A phenylalanine on a loop near the N-terminus of the target, the ribonuclease VapC from a Deltaproteobacteria bacterium, lies against the first helix and last strand of a 94-residue minibinder. All structures and outcomes here come from computation, and none has been measured.

Target: MLRAPFARRVGADAVVDASVWVSRLVPSDVNHKATVDWFERRGEEGSLLVAPAVMRPEVSGAIARRTRDRKLARRAIERLLRLSTLRIVTVDWRLAEHAASLAADLRLRGADATYVAVADRLHLPLVTWDREQRERAKEAVRTVTAT

Starting binder: MSETEEKIEKVFDIVEELMENPEMTLDELFSKIAEALGIEYDSSKINDYDSPIHLAIKEDEYNIYVINAADFIITLWIDANDPHKVSEVSVQYK

In silico complex, binder last:
């Protein structure tokens, strides 16, 4: 009998904040080298990298502002979306409600709270360079940097 | 192979069975997984985040289920429109 395989992943899966994606995509970012090394290790492990849909406009906007190059920002997102281990999840009503609760309880910005909500629901660590997000989110999820 | 690794392999086998058998339901899938892992499954609590087996995220492309076992967590990424199309089975050790 032949059947289509599903991907089996046994590794260090994570929810990856926009700050980490930007750091990967902008060579002048102070954390760029550490972030590149982090992604390389996750690739070797076959780790699933998860982000909410808001990651796309956050990263695109951040790259455009940092580089002053709108076309570079669009191409960077297009290349990101081709990663076979990247999963972008849309935010349904229940997830949005959870994110809203977290934002209020932890005093997070709305976009930051959606990353935390996904990490909480999937029992995954949140990887972020944003110290304020890490400090506030650690009450709900494990938070780490890309080191 | 450790006992934990054996349990994980059983879960993979049960998922393969779901993909091969169009008559197998998700209820049957979760019942078999719960028995293999020695955890509780209650179909009436599929939307209860405190239940060991539950729907964690429902989104446009996937229904993403969490299976919370003693030593590991499995996330199961099932196509939102085809319950027999499983994209990923991810394991995270605790």
């Amino acid at each position: 009998m032949l059947r289509a395989p599903f991907a089996r992943r046994v590794g260090a899966d994570a929810v990856v904040d926009a700050s980490v994606w930007v750091s990967r995509l902008v060579p002048s970012d102070v954390n760029h080298k550490a972030t590149v090394d982090w992604f390389e290790r996750r690739g070797e492990e076959g780790s699933l990298l998860v982000a909410p849909a808001v990651m796309r406009p956050e990263v695109s906007g951040a790259i455009a502002r940092r580089t002053r190059d709108r076309k570079l920002a669009r191409r960077a997102i297009e290349r990101l979306l081709r990663l076979s281990t990247l999963r972008i999840v849309t935010v349904d009503w229940r997830l949005a409600e959870h994110a809203a609760s977290l934002a209020a309880d932890l005093r997070l910005r709305g976009a930051d709270a959606t990353y935390v909500a996904v990490a909480d629901r999937l029992h995954l660590p949140l990887v972020t360079w944003d110290r304020e997000q890490r400090e506030r989110a650690k009450e709900a999820v494990r938070t780490v940097t890309a080191t | 192979m450790s006992e934990t690794e054996e349990k994980i392999e059983k879960v993979f086998d049960i998922v393969e069975e779901l993909m091969e058998n169009p008559e197998m339901t998700l209820d049957e899938l979760f019942s078999k997984i719960a028995e293999a892992l020695g955890i509780e499954y209650d179909s009436s609590k599929i939307n209860d985040y405190d239940s060991p087996i539950h729907l964690a995220i429902k989104e446009d492309e996937y229904n993403i289920y969490v299976i919370n076992a003693a030593d590991f967590i499995i996330t199961l990424w099932i196509d939102a429109n085809d319950p027999h199309k499983v994209s990923e089975v991810s394991v995270q050790y605790k």

That phenylalanine is Phe6. Just beyond it, the target pairs backbone to backbone with the binder's last strand. Each mutant is made from the current lead, initially the starting binder, and compared with it.

What happens with methionine 19 to isoleucine and glutamine 92 to glutamate? The binder's Met19, in the first helix, rests on target Phe6, and Gln92, in the last strand, on target Leu124. Predicted affinity falls, and the mutant is dropped. Ile19 touches target Pro5 and Phe6. Glu92 hydrogen-bonds to the backbone of target Asp13, but the nearby like charges may repel.

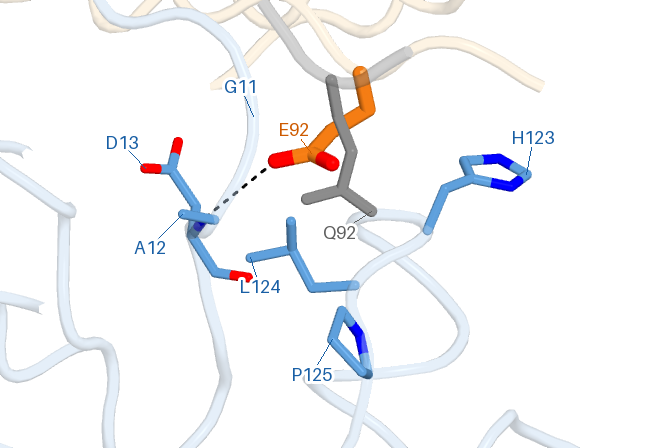
Glutamine 92 to glutamate near target Gly11, Asp13 and Leu124, with the old side chain gray, the new one orange and target residues blue. Each close-up shows one of several predicted models, with close polar atoms joined by dashes; the discussion ignores those that don't recur across predictions.

How does valine 89 to glutamine fare? This last-strand valine contacts target Phe6 and forms backbone hydrogen bonds with target Ala7 and Arg9. The modelled interface deteriorates sharply, so valine stays. Gln89 keeps only the Arg9 bond, and the binder's Phe12 and Glu16 also lose Phe6. A longer, polar side chain probably disrupts the nonpolar cluster around that ring.

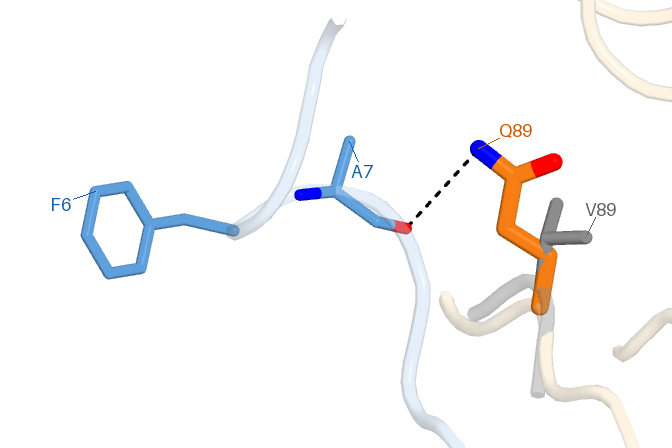
Valine 89 to glutamine beside target Phe6 and Ala7.

What about valine 15 to tryptophan with asparagine 68 to threonine? The helix residue Val15 lies against target Phe6, while Asn68, in the second strand, grazes target His123. This mutant is a much poorer predicted binder and is discarded. Both positions keep their partners, but binder Asp60 loses target Thr90. Tryptophan's bulk may shift the binder, though the substitutions are not tested separately.

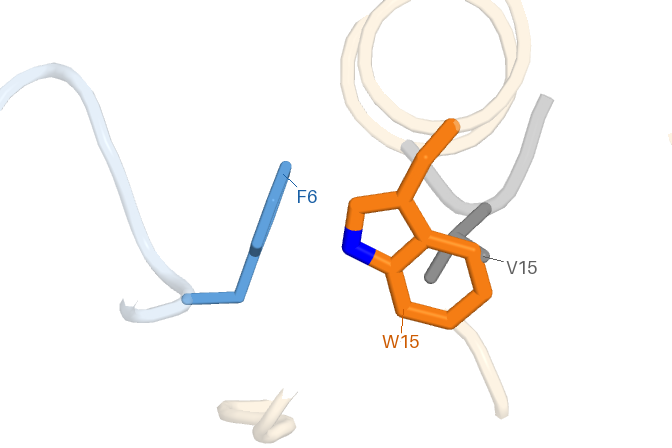
Valine 15 to tryptophan beside target Phe6.

What follows from valine 89 to tyrosine and valine 91 to isoleucine? Both valines pair with the target's backbone, with Val89 touching target Phe6 and Val91 target Val10. The modelled interaction gets far weaker, and neither substitution is kept. Tyr89 reaches target Phe6 and Arg8, and Ile91 adds a backbone bond to target Gly11. As with glutamine at 89, however, the bond to target Ala7 and the salt bridge from binder Glu16 to target Arg8 vanish, suggesting little room at this position.

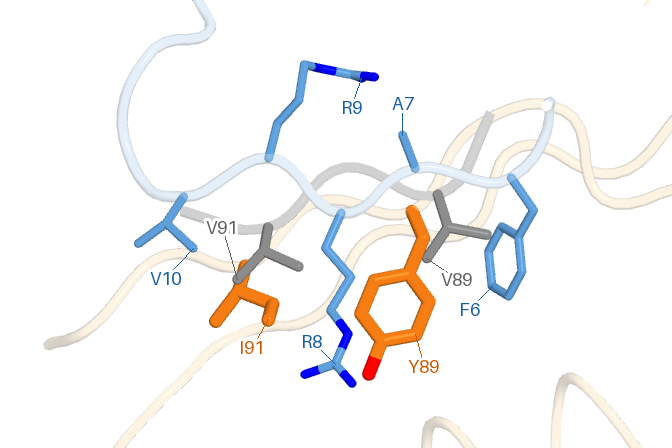
Valine 89 to tyrosine and valine 91 to isoleucine along target Phe6 to Val10.

How does the binder respond to glutamate 20 to serine and valine 86 to aspartate? Glu20, in the first helix, forms a salt bridge with target Arg3, and the loop residue Val86 touches target Phe6. Predicted affinity drops, leaving the current lead in place. Ser20 has no lasting contact, Asp86 only brushes target Pro5, and binder Met19 loses Phe6. Replacing nonpolar cover for the ring with a charge is a plausible cost.

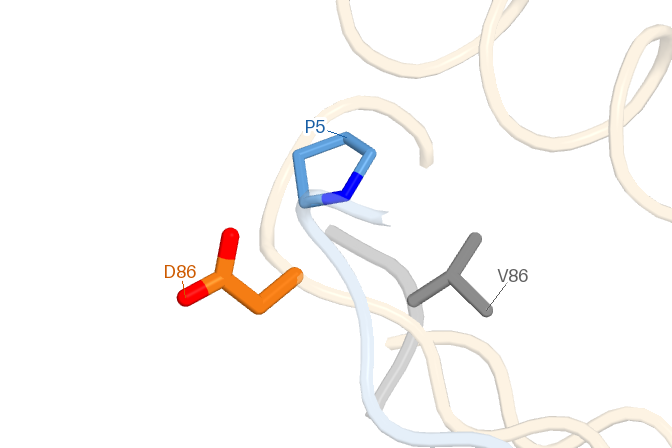
Valine 86 to aspartate near target Pro5, with the old binder overlaid on the new pose.

What comes of phenylalanine 12 to tyrosine and tyrosine 93 to tryptophan? Phe12, in the helix, sits against target Phe6 and Arg8, and Tyr93, in the last strand, against target Val10. The result is a poorer predicted binder, which is set aside. Both new rings keep the same partners, so the contacts do not explain the decline.

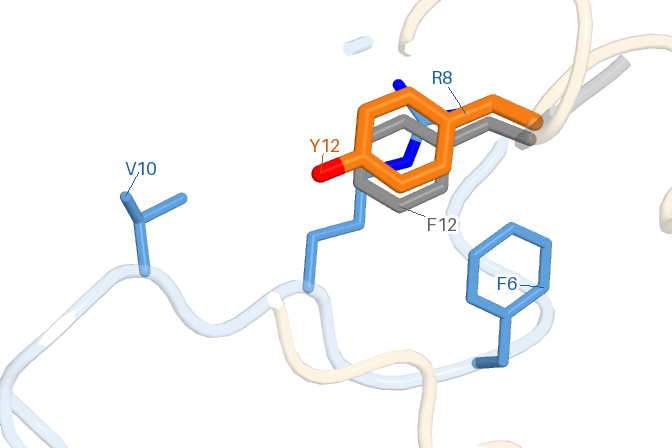
Phenylalanine 12 to tyrosine with target Phe6, Arg8 and Val10.

What if two loop residues change, tyrosine 49 to isoleucine and glutamate 59 to isoleucine? Tyr49 lies against target Arg94 and Arg121 and hydrogen-bonds to Arg94. Glu59 touches target Val89 and hydrogen-bonds to target Thr90. The modelled interface deteriorates badly, and the pair is rejected. Ile49 retains only Arg121 and Ile59 only Val89, since neither side chain can hydrogen-bond. Losing Arg94 may matter most, but neither change is isolated.

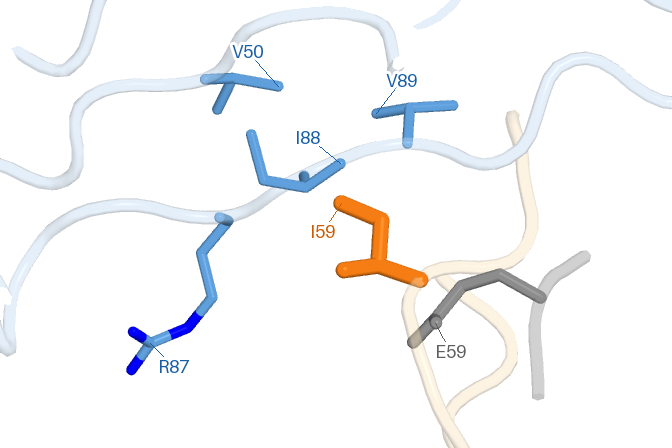
Glutamate 59 to isoleucine near target Arg87, Ile88 and Val89, with the old binder overlaid on the new pose.

What do valine 66 to isoleucine and isoleucine 73 to tyrosine do? These residues, on the binder's second and third strands, both contact target His123. Predicted affinity rises, and this mutant becomes the current lead. Ile66 now reaches target Leu122 as well, while Tyr73 sets an aromatic ring against His123. Together they probably cover this patch more fully.

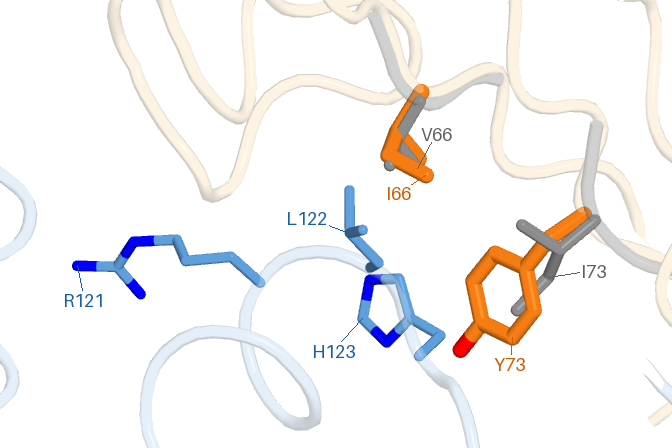
Valine 66 to isoleucine and isoleucine 73 to tyrosine beside target Arg121, Leu122 and His123.

What is the effect of glutamate 88 to aspartate? In the current lead, this last-strand residue forms salt bridges with target Arg9 and Arg87 and touches target Leu48. The modelled interaction gets stronger, and the substitution is carried forward. Asp88 has the same partners, so the contacts alone give no explanation. Perhaps the shorter side chain holds its charge more steadily between the arginines.

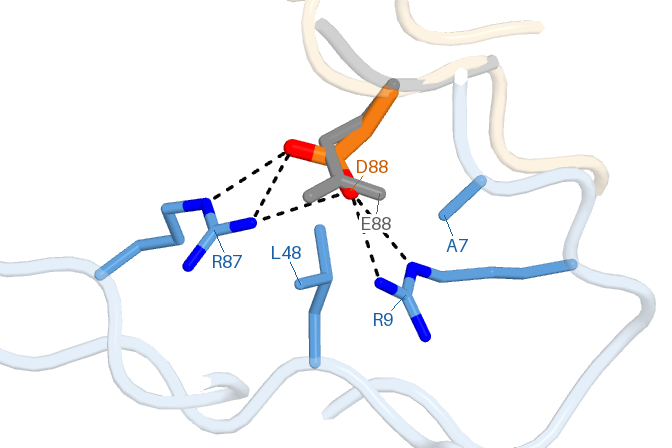
Glutamate 88 to aspartate among target Arg9, Leu48 and Arg87.

How do valine 15 to isoleucine and glutamate 16 to glutamine turn out? Both helix residues touch target Phe6, and Glu16 now forms salt bridges with target Arg3 and Arg8. Predicted affinity falls, so both are left behind. Neither new residue keeps a stable contact, and binder Ser87 loses its backbone bond to target Ala7. Lost charge, extra bulk beside Phe6, or both could be responsible.

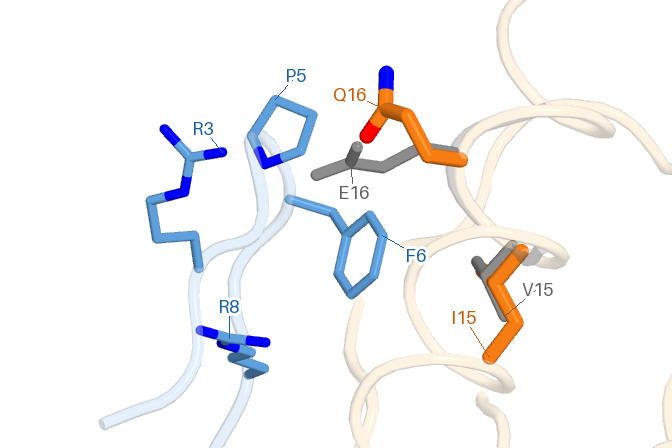
Valine 15 to isoleucine and glutamate 16 to glutamine near target Arg3, Phe6 and Arg8.

What happens with glutamate 59 to glycine and glutamate 61 to isoleucine? In this binder loop, Glu59 contacts target Val89 and Thr90, bonding to the latter's backbone, while Glu61 has no regular partner. The modelled interface improves, making this the current lead. Gly59 skims target Thr90, Ile61 skims target Ile88 and Thr90, and binder Ile64 settles against target Val89 and Leu122. A less charged, more flexible loop may let the sheet fit better. Glu59's hydrogen bond appears dispensable here.

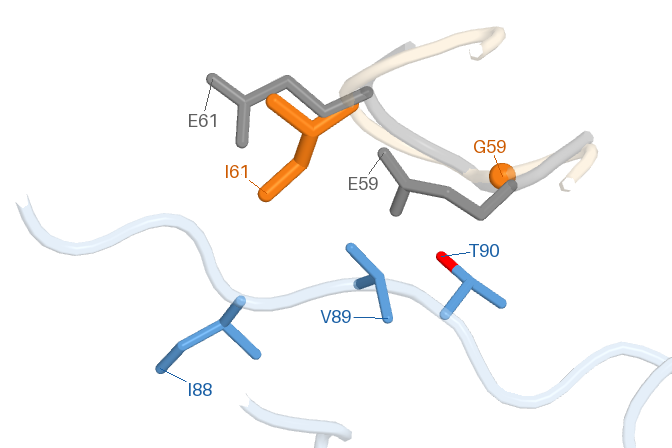
Glutamate 59 to glycine and glutamate 61 to isoleucine beside target Ile88, Val89 and Thr90.

What about valine 91 to alanine? The valine touches target Val10 and now makes backbone bonds with target Arg9 and Gly11. Predicted affinity is about the same, and the current lead stands. Ala91 preserves these contacts, suggesting that this position works largely through its backbone.

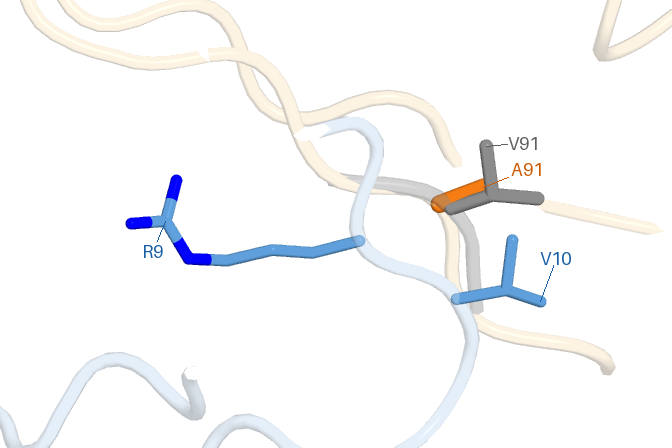
Valine 91 to alanine beside target Arg9 and Val10.

What results from glutamate 20 to alanine and glutamine 92 to leucine? By now Glu20 only grazes target Arg3, and Gln92 lightly touches target Gly11, Ala12, His123 and Leu124. The modelled interaction is essentially unchanged, and the mutant is not adopted. Ala20 still grazes Arg3, while Leu92 rests on His123. Both positions seem peripheral in this design.

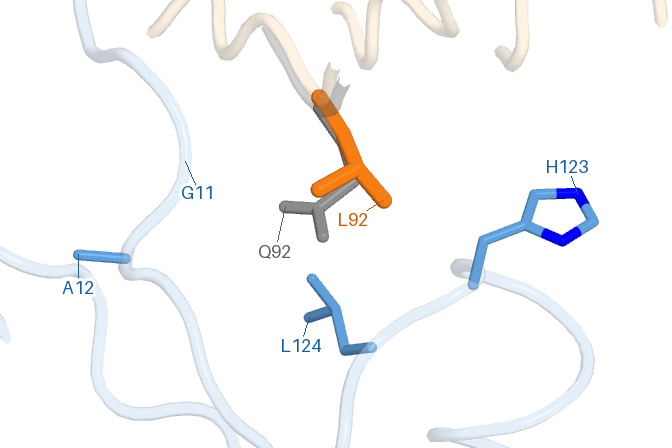
Glutamine 92 to leucine near target Gly11, Ala12, His123 and Leu124.

How do isoleucine 64 to valine and isoleucine 66 to valine fare? Both second-strand residues contact target Leu122, with Ile64 also on target Val89 and Ile66 on target His123. Predicted affinity holds roughly level, and the isoleucines stay. The valines keep only Leu122, while binder Ile57 gains target Val118. This hints that Tyr73 mattered more than Ile66 in the earlier gain, without establishing it.

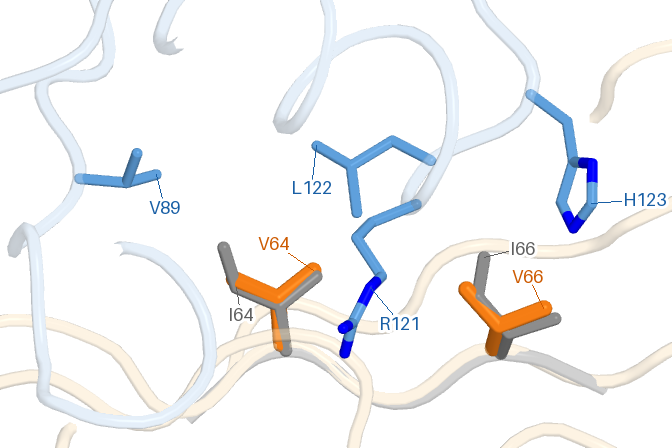
Isoleucine 64 to valine and isoleucine 66 to valine near target Val89, Leu122 and His123.

What does tryptophan 77 to phenylalanine do? This third-strand residue spans target Leu48, Val50, Arg87, Val89 and Leu122. The mutant is neither a better nor a poorer predicted binder, and tryptophan is retained. Phe77 touches only Leu48 and Arg87, so a smaller aromatic ring apparently suffices.

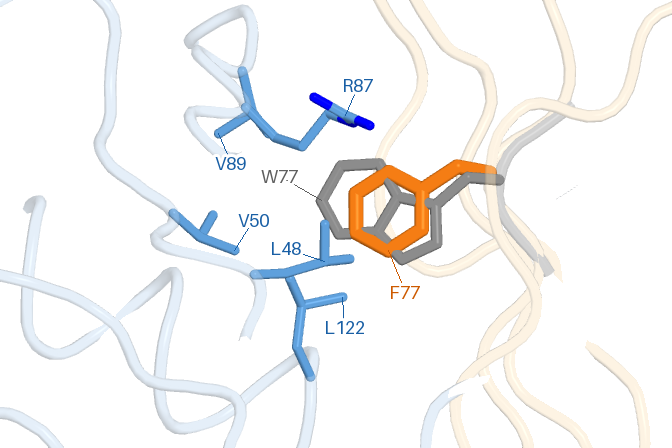
Tryptophan 77 to phenylalanine among target Leu48, Val50, Arg87, Val89 and Leu122.

The best design overall carries Gly59, Ile61, Ile66, Tyr73 and Asp88. It is a far better predicted binder than the start, with a confidently modelled interface.

Final binder: MSETEEKIEKVFDIVEELMENPEMTLDELFSKIAEALGIEYDSSKINDYDSPIHLAIKGDIYNIYIINAADFYITLWIDANDPHKVSDVSVQYK

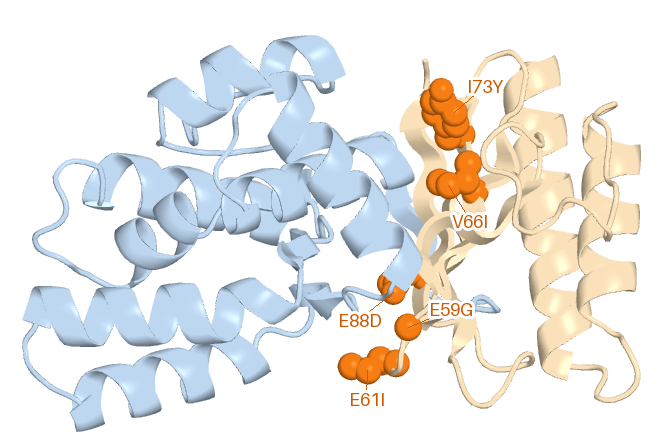
The final complex, with the target pale blue, the binder pale orange and side chains that differ from the start as orange spheres.

The predictions favor a binder whose last strand pairs with target Ala7 to Gly11 and whose nonpolar residues enclose target Phe6: valine at binder 15 and 89, phenylalanine at 12 and methionine at 19. Target Arg9 and Arg87 suit an acid at binder 88, with aspartate preferred to glutamate. Target Leu122 and His123 suit branched nonpolar residues at binder 64 and 66 and tyrosine at 73, while the patch around target Leu48 accepts either tryptophan or phenylalanine at 77. Glycine at binder 59 with isoleucine at 61 is favored beside target Thr90.

The clearest thing to avoid is a long or bulky residue at binder 89. Paired substitutions also caution, less firmly, against enlarging binder Val15, placing an acid at 86 or 92, neutralizing Glu16, or removing Tyr49 from its place against target Arg94.